Side-chain substitutions in a minibinder against a DUF2249 domain-containing protein

The target was a DUF2249 domain-containing protein, represented by the sequence: MSSIEIHRNREDAGAAGGTGCACGGHDEGTPEVDVQTIPHAVRHAAIFGMLDGIRPGFALILSATHDPVPLLQQLDERSHGIFDVEYLDRGPERWRLHIRRRPVG

The starting minibinder had the sequence: QKSVFEELEEFLKKLMKRKLSDEQREVIKYLRSAAKEVDKKASDEGKEIIINLFKNFSKQLKKSKKPDEKVAFFYVAGLLKAIEEILKNQ

The predicted pose of the binder on its target:
Amino acid sequence: MSSIEIHRNREDAGAAGGTGCACGGHDEGTPEVDVQTIPHAVRHAAIFGMLDGIRPGFALILSATHDPVPLLQQLDERSHGIFDVEYLDRGPERWRLHIRRRPVG
Amino acid sequence: QKSVFEELEEFLKKLMKRKLSDEQREVIKYLRSAAKEVDKKASDEGKEIIINLFKNFSKQLKKSKKPDEKVAFFYVAGLLKAIEEILKNQ
Repeated sequence: MSSIEIHRNREDAGAAGGTGCACGGHDEGTPEVDVQTIPHAVRHAAIFGMLDGIRPGFALILSATHDPVPLLQQLDERSHGIFDVEYLDRGPERWRLHIRRRPVG
Repeated sequence: QKSVFEELEEFLKKLMKRKLSDEQREVIKYLRSAAKEVDKKASDEGKEIIINLFKNFSKQLKKSKKPDEKVAFFYVAGLLKAIEEILKNQ
């Protein structure tokens, strides 16, 4: 009966440890992109191109002067379940979002 | 009045001091081809949009403490999609 811990390895500890334990690491080497530096005409296309370029387990930070709700809605529709989104800052001057591509699993 | 291709080459100089994988070289070759298409087909307004994007991304990379090839390839992927968007509207 001492091997009950084995089923815990499936999703809880190992996978969460691989992605969640690296949260301190997102300061180091996580690129931050200022949305305002992207011309409006190509803004969403450029952002989705960058997000599609993220390797599994890695992240990028989007920085904006407003809450990018339309972008997030489109991300959810287009790439449901592929990215984890977390607000680092919720304004009023800047919204910063940590967007991580989930590990392959 | 620089072309989109010339701005791309300046962007790439700031990014690429390191050895590239074969895969990365293919992506950059494709980006170079796409920049030439913009120079040939896009309106002056479309070219200006792409040039400004290259310049802004170059500034963002300059601020990065560790501008490595992975960071470069974020921007490369974004630039490709921006170019595709501009060309789609032609």

Nothing was measured experimentally, and all structures and effects on binding are computational predictions.

The first step replaced Phe57, in helix 3 of the binder, with leucine, and the Phe57Leu variant was predicted to bind the target less well than the starting design. The phenylalanine ring had rested against target Ile38 and Met50, whereas leucine reached only Met50. Both side chains are hydrophobic, so the loss probably reflected size and shape, with the smaller one unable to span this nonpolar patch. The starting design remained the template, the best design so far and the one on which the next substitution was made.

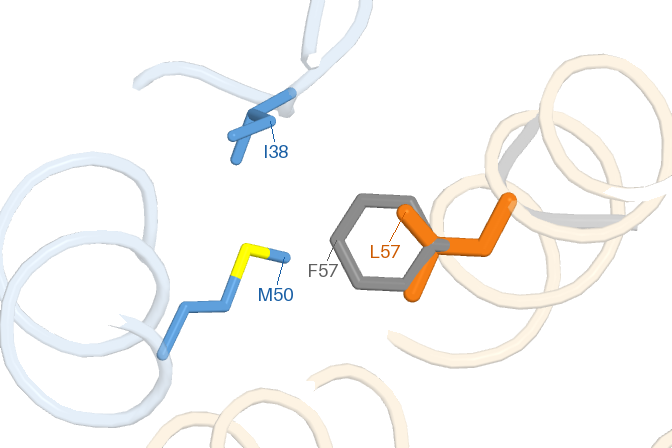
Phe57Leu beside target Ile38 and Met50, with the old side chain in gray, the new one in orange and the target residues in blue. Throughout, dashed lines are the polar contacts of just the one model drawn; the text counts only contacts that most of the models share.

In the model, Gln60Arg, further along helix 3, appeared to leave the binder far worse at binding the target. Glutamine had only grazed target Glu32, Asp34 and Thr37, and with arginine the binder could not be placed reliably on the target. A positive charge might seem well suited to these acidic neighbours, but arginine is also longer and needs room to form a salt bridge. The contacts did not reveal the cause, and Gln60 was kept.

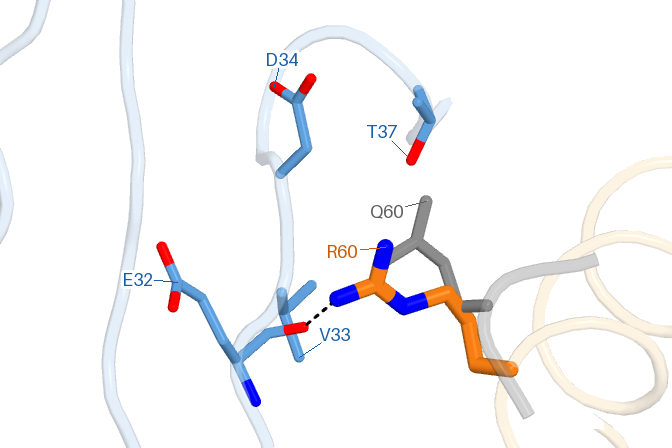
Gln60Arg with target Glu32, Val33, Asp34 and Thr37.

Gly78Arg, in helix 4, was predicted to make a much looser binder than the template. The glycine had lain in light contact with target Ala46, Gly49 and Met50, and the variant gave no dependable bound arrangement. Having no side chain, glycine lets one helix approach another closely, and a long, charged residue probably could not fit between them. The substitution was discarded.

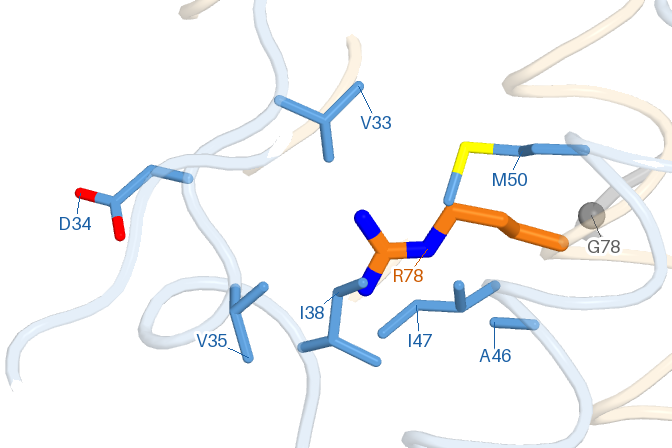
Gly78Arg laid onto the template's pose, among target residues including Val33, Ile38, Ala46 and Met50.

For Phe73His, also in helix 4, the computed effect on binding was about neutral. Phenylalanine had made no persistent contact with the target, while histidine settled against target Gly53. The smaller, more polar ring thus added a contact without an evident benefit, and the template retained Phe73.

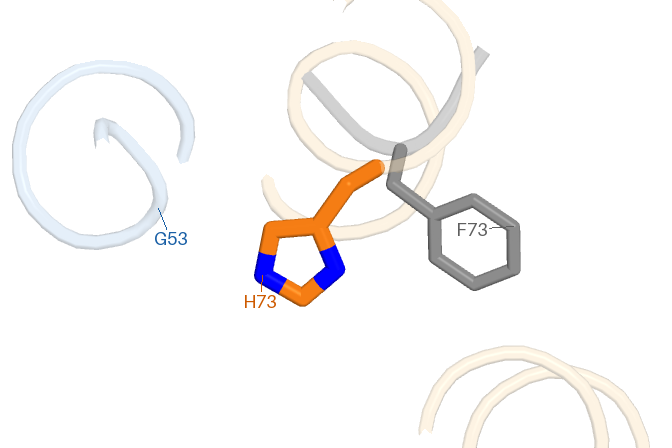
Phe73His next to target Gly53.

The Ala77Asn variant was predicted to bind the target better than the template. Alanine, in helix 4, had only brushed target Gly49, Met50 and Gly53, whereas asparagine packed against Gly53. Glycines leave the backbone of a helix exposed, and a somewhat longer side chain with a flat amide group may have covered this shallow surface more fully. No hydrogen bond was identified, so improved fit was the simpler inference. Asn77 was carried forward in the new template.

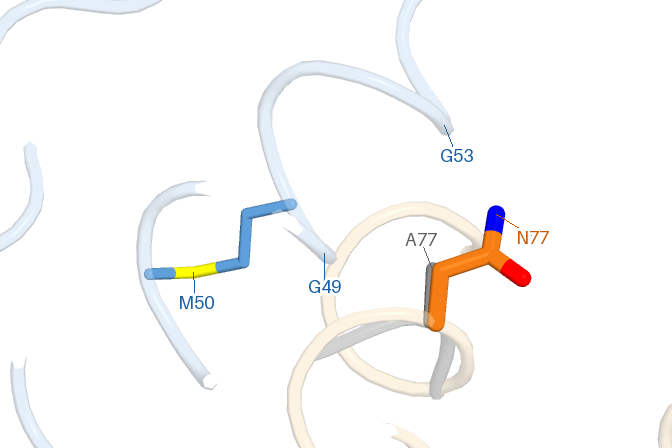
Ala77Asn with target Gly49, Met50 and Gly53.

As modelled, Glu85Asp, near the end of helix 4, left the binder worse at binding the target. Glutamate had lain against target Val42 and Ala45, but aspartate kept only Ala45. Further along the interface, binder Phe74 also lost its packing against target Met50 and Leu60. Since the charge was unchanged, the extra methylene group of glutamate probably mattered for reaching the valine, and its removal may have altered the seating of the whole helix. Glu85 was retained.

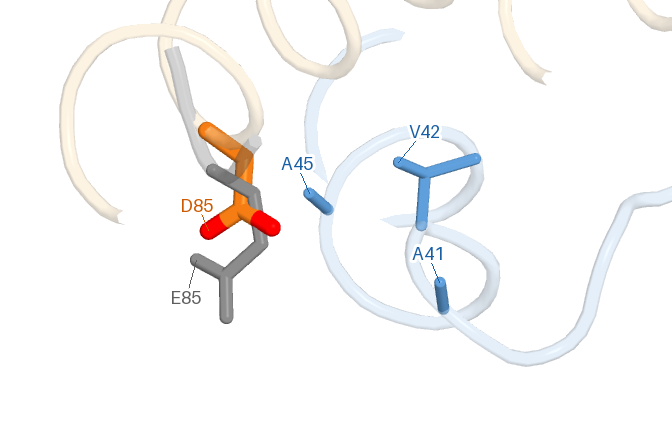
Glu85Asp with target Ala41, Val42 and Ala45.

The next step, Glu7His in helix 1, gave a binder expected to be neither tighter nor looser than the template. Neither side chain had a lasting contact with the target. Removing a negative charge at this site away from the interface apparently mattered little, and the substitution was not adopted.

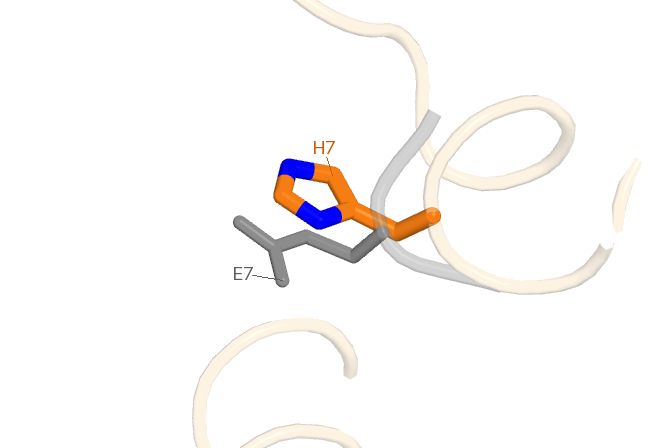
Glu7His, with no target residue near enough to be drawn.

The computed outcome of Phe57Tyr was strongly negative for binding. Where phenylalanine had joined helix 3 to target Ile38 and Met50, tyrosine yielded no trustworthy model of the complex. It differs only by a hydroxyl group, which may have crowded the patch or been buried without a hydrogen-bonding partner. Together with the leucine result, this suggested a site that favored the full reach of an aromatic ring but had little tolerance for a polar tip. Phe57 stayed in the template.

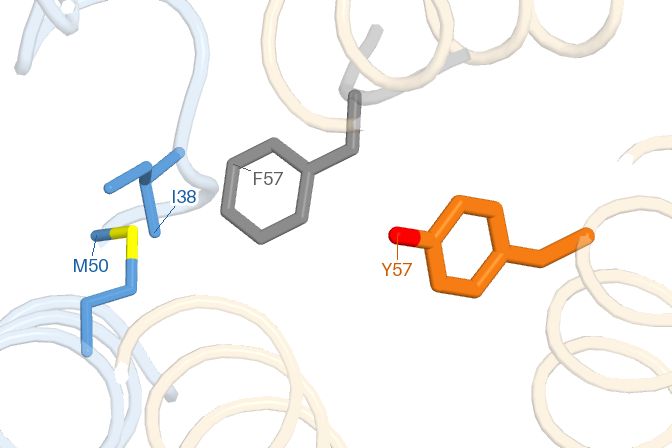
Phe57Tyr superimposed on the template's pose, beside target Ile38 and Met50.

The Phe74Asn variant bound the target far worse, according to the prediction. In the template, this helix 4 phenylalanine had packed against target Pro31, Met50, Gly53, Ile54 and Leu60. Asparagine made only glancing contact with Pro31, Met50, Gly53 and Ile54, and binder Asn77 lost its packing against target Gly53 as well. A small polar amide was presumably a poor match for so hydrophobic a surface, although the same residue had helped one helical turn away. The template was left unchanged.

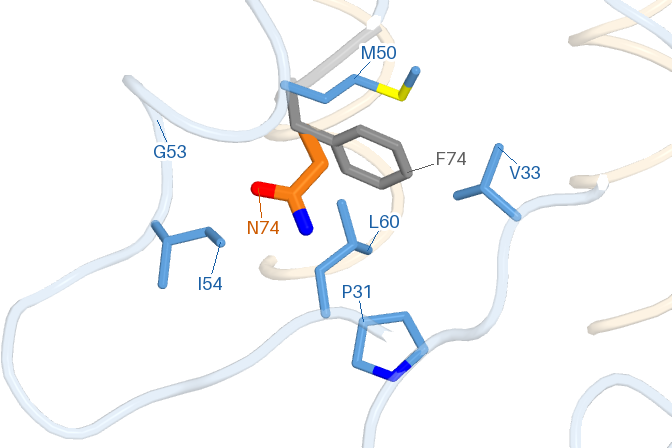
Phe74Asn among target Pro31, Val33, Met50, Gly53, Ile54 and Leu60.

In the model, Gly78Asn appeared to leave the binder much poorer at binding the target. The light contacts of glycine with target Ala46, Gly49 and Met50 gave way to a complex whose geometry was uncertain. Asparagine is neutral and considerably smaller than arginine, so positive charge could not account for both results at this position. A shortage of space between the helices was the likelier explanation, and Gly78 was kept.

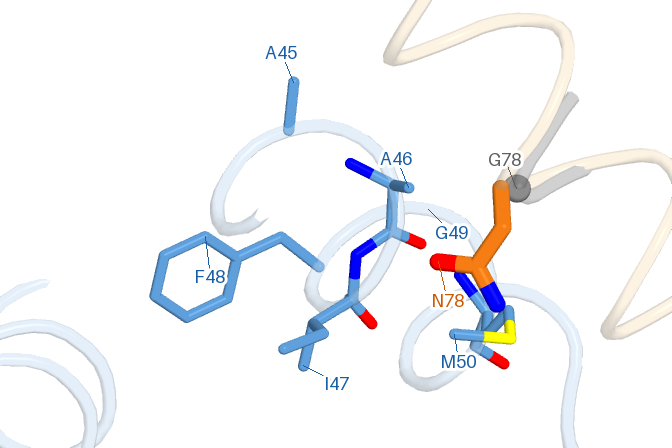
Gly78Asn laid onto the template's pose, alongside target residues Ala45 to Met50.

Phe74Ile was predicted to make a tighter binder than the template. Isoleucine preserved the packing against target Met50 and Ile54 but gave up that of the ring against Pro31, Gly53 and Leu60. Meanwhile, binder Tyr75 regained a contact with target Val33 that had been present in the starting design. Unlike asparagine, isoleucine kept the position hydrophobic, and its more compact shape may have let helix 4 and the adjacent tyrosine settle more comfortably. Fit therefore seemed to matter more than the breadth of contact. Ile74 joined Asn77 in the template.

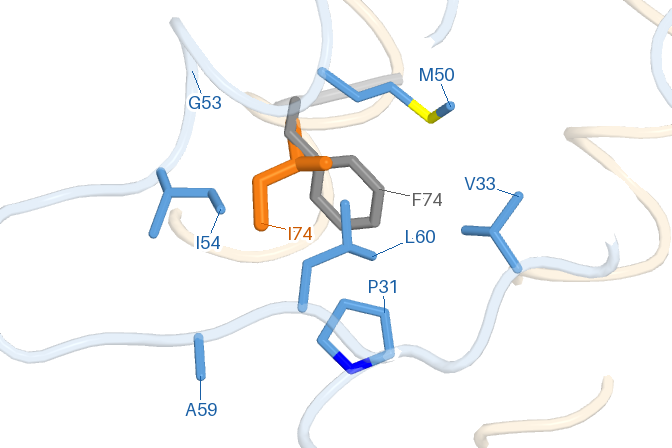
Phe74Ile with target residues including Pro31, Val33, Met50, Ile54 and Leu60.

Against this template, the computed effect of Asp68Gln on binding was sharply unfavorable. Asp68, in the binder loop before helix 4, had no sustained contact with the target, yet the glutamine variant could not be positioned with any certainty. The contacts did not explain this. Aspartate often caps the start of a helix, so a role in shaping the binder was one possibility. The substitution was rejected.

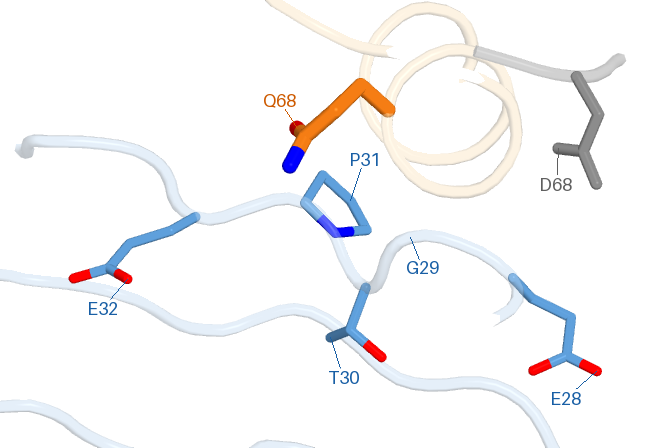
Asp68Gln overlaid on the template's pose, near target residues Glu28 to Glu32.

The Asp68His variant was likewise predicted to bind the target far worse. Again there was no stable aspartate contact to lose, and again no reliable complex emerged. Histidine and glutamine are both larger than aspartate and both lack its negative charge, so the two steps could not separate size from charge. Both were consistent with a structural role in the loop, and Asp68 remained.

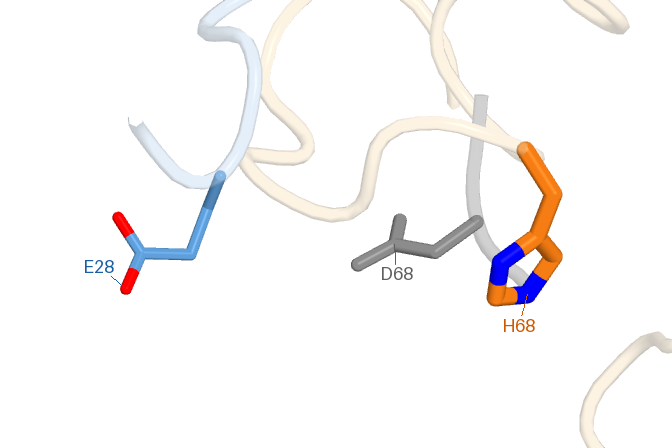
Asp68His laid onto the template's pose, near target Glu28.

As modelled, Tyr75Trp in helix 4 left the binder less able to bind the target. Tyrosine had packed against target Val33, and tryptophan reached both Val33 and Met50. However, binder Phe57 lost its contact with target Ile38, and binder Phe73, which by then rested on target Gly53, lost that contact too. The larger indole may have gained its local packing by displacing other parts of the interface. Tyr75 was retained.

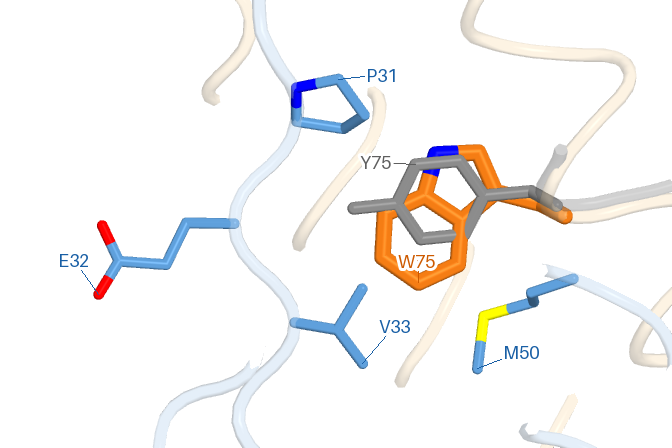
Tyr75Trp with target Pro31, Glu32, Val33 and Met50.

Glu85Gln was expected to make the binder about as tight as the template. Glutamine lay against target Val42 and Ala45 just as glutamate had. It preserves the length of the side chain while removing the charge, whereas aspartate had done the reverse and fared worse. The comparison suggested that reach mattered more than charge against these nonpolar residues. With no clear gain, the template kept Glu85.

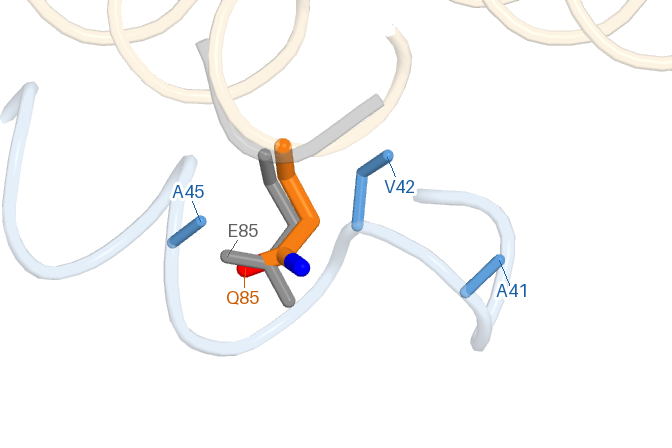
Glu85Gln with target Ala41, Val42 and Ala45.

For Glu69Asp, at the start of helix 4, the computed outcome was heavily negative for binding. Glutamate had formed a salt bridge with target Arg55, and the aspartate variant found no well-defined position on the target. The shorter side chain may have held its carboxylate too far from the arginine, although the lower helical propensity of aspartate could also have contributed. The substitution was not taken forward.

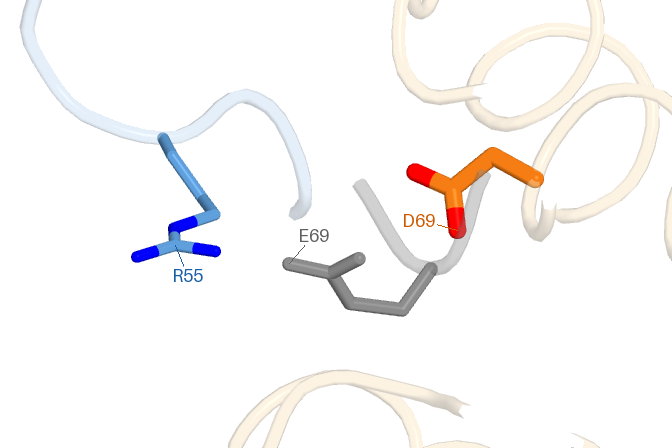
Glu69Asp superimposed on the template's pose, beside target Arg55.

The best design overall was Phe74Ile/Ala77Asn, which had a confidently modelled interface and was predicted to bind far better than the starting design. Its sequence was: QKSVFEELEEFLKKLMKRKLSDEQREVIKYLRSAAKEVDKKASDEGKEIIINLFKNFSKQLKKSKKPDEKVAFIYVNGLLKAIEEILKNQ

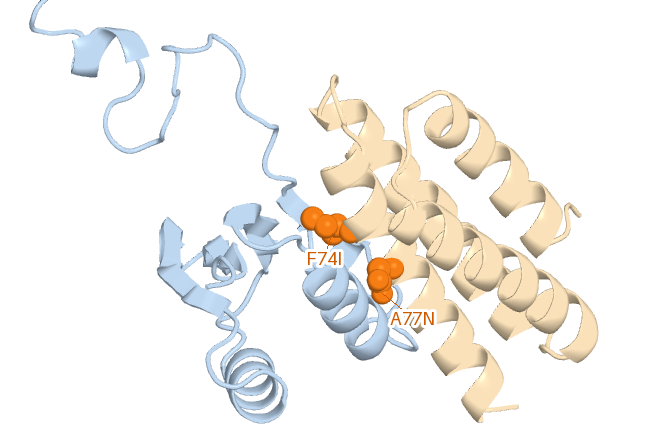
The whole final complex, with the target in pale blue, the binder in pale orange and the Phe74Ile/Ala77Asn side chains as orange spheres.

Taken together, the predictions favored a closely fitted, largely hydrophobic interface carried by binder helices 3 and 4. At its centre, they preferred phenylalanine at binder position 57 against target Ile38 and Met50, a compact hydrophobic isoleucine at 74 against target Met50 and Ile54, and tyrosine at 75 against target Val33. Facing the target helix that bears Gly49 and Gly53, they favored asparagine at 77 and glycine at 78. Toward the edges, they favored glutamate at 69 to pair with target Arg55, aspartate in the loop at 68, and a side chain as long as glutamate or glutamine at 85 to reach target Val42. Binder Ile49, Leu53, Lys81, Ala82 and Ile86 supplied further packing, and binder Asn56 formed a hydrogen bond to the backbone of target Thr37, but these positions were not varied.

The predictions disfavored added bulk at binder positions 75 and 78, a small polar residue at 74, leucine or tyrosine at 57, arginine at 60, glutamine or histidine at 68, and shortening to aspartate at 69 or 85. In general, they favored side chains that appeared to fit the available space while leaving neighbouring contacts intact, and an added contact was not in itself enough to improve predicted binding.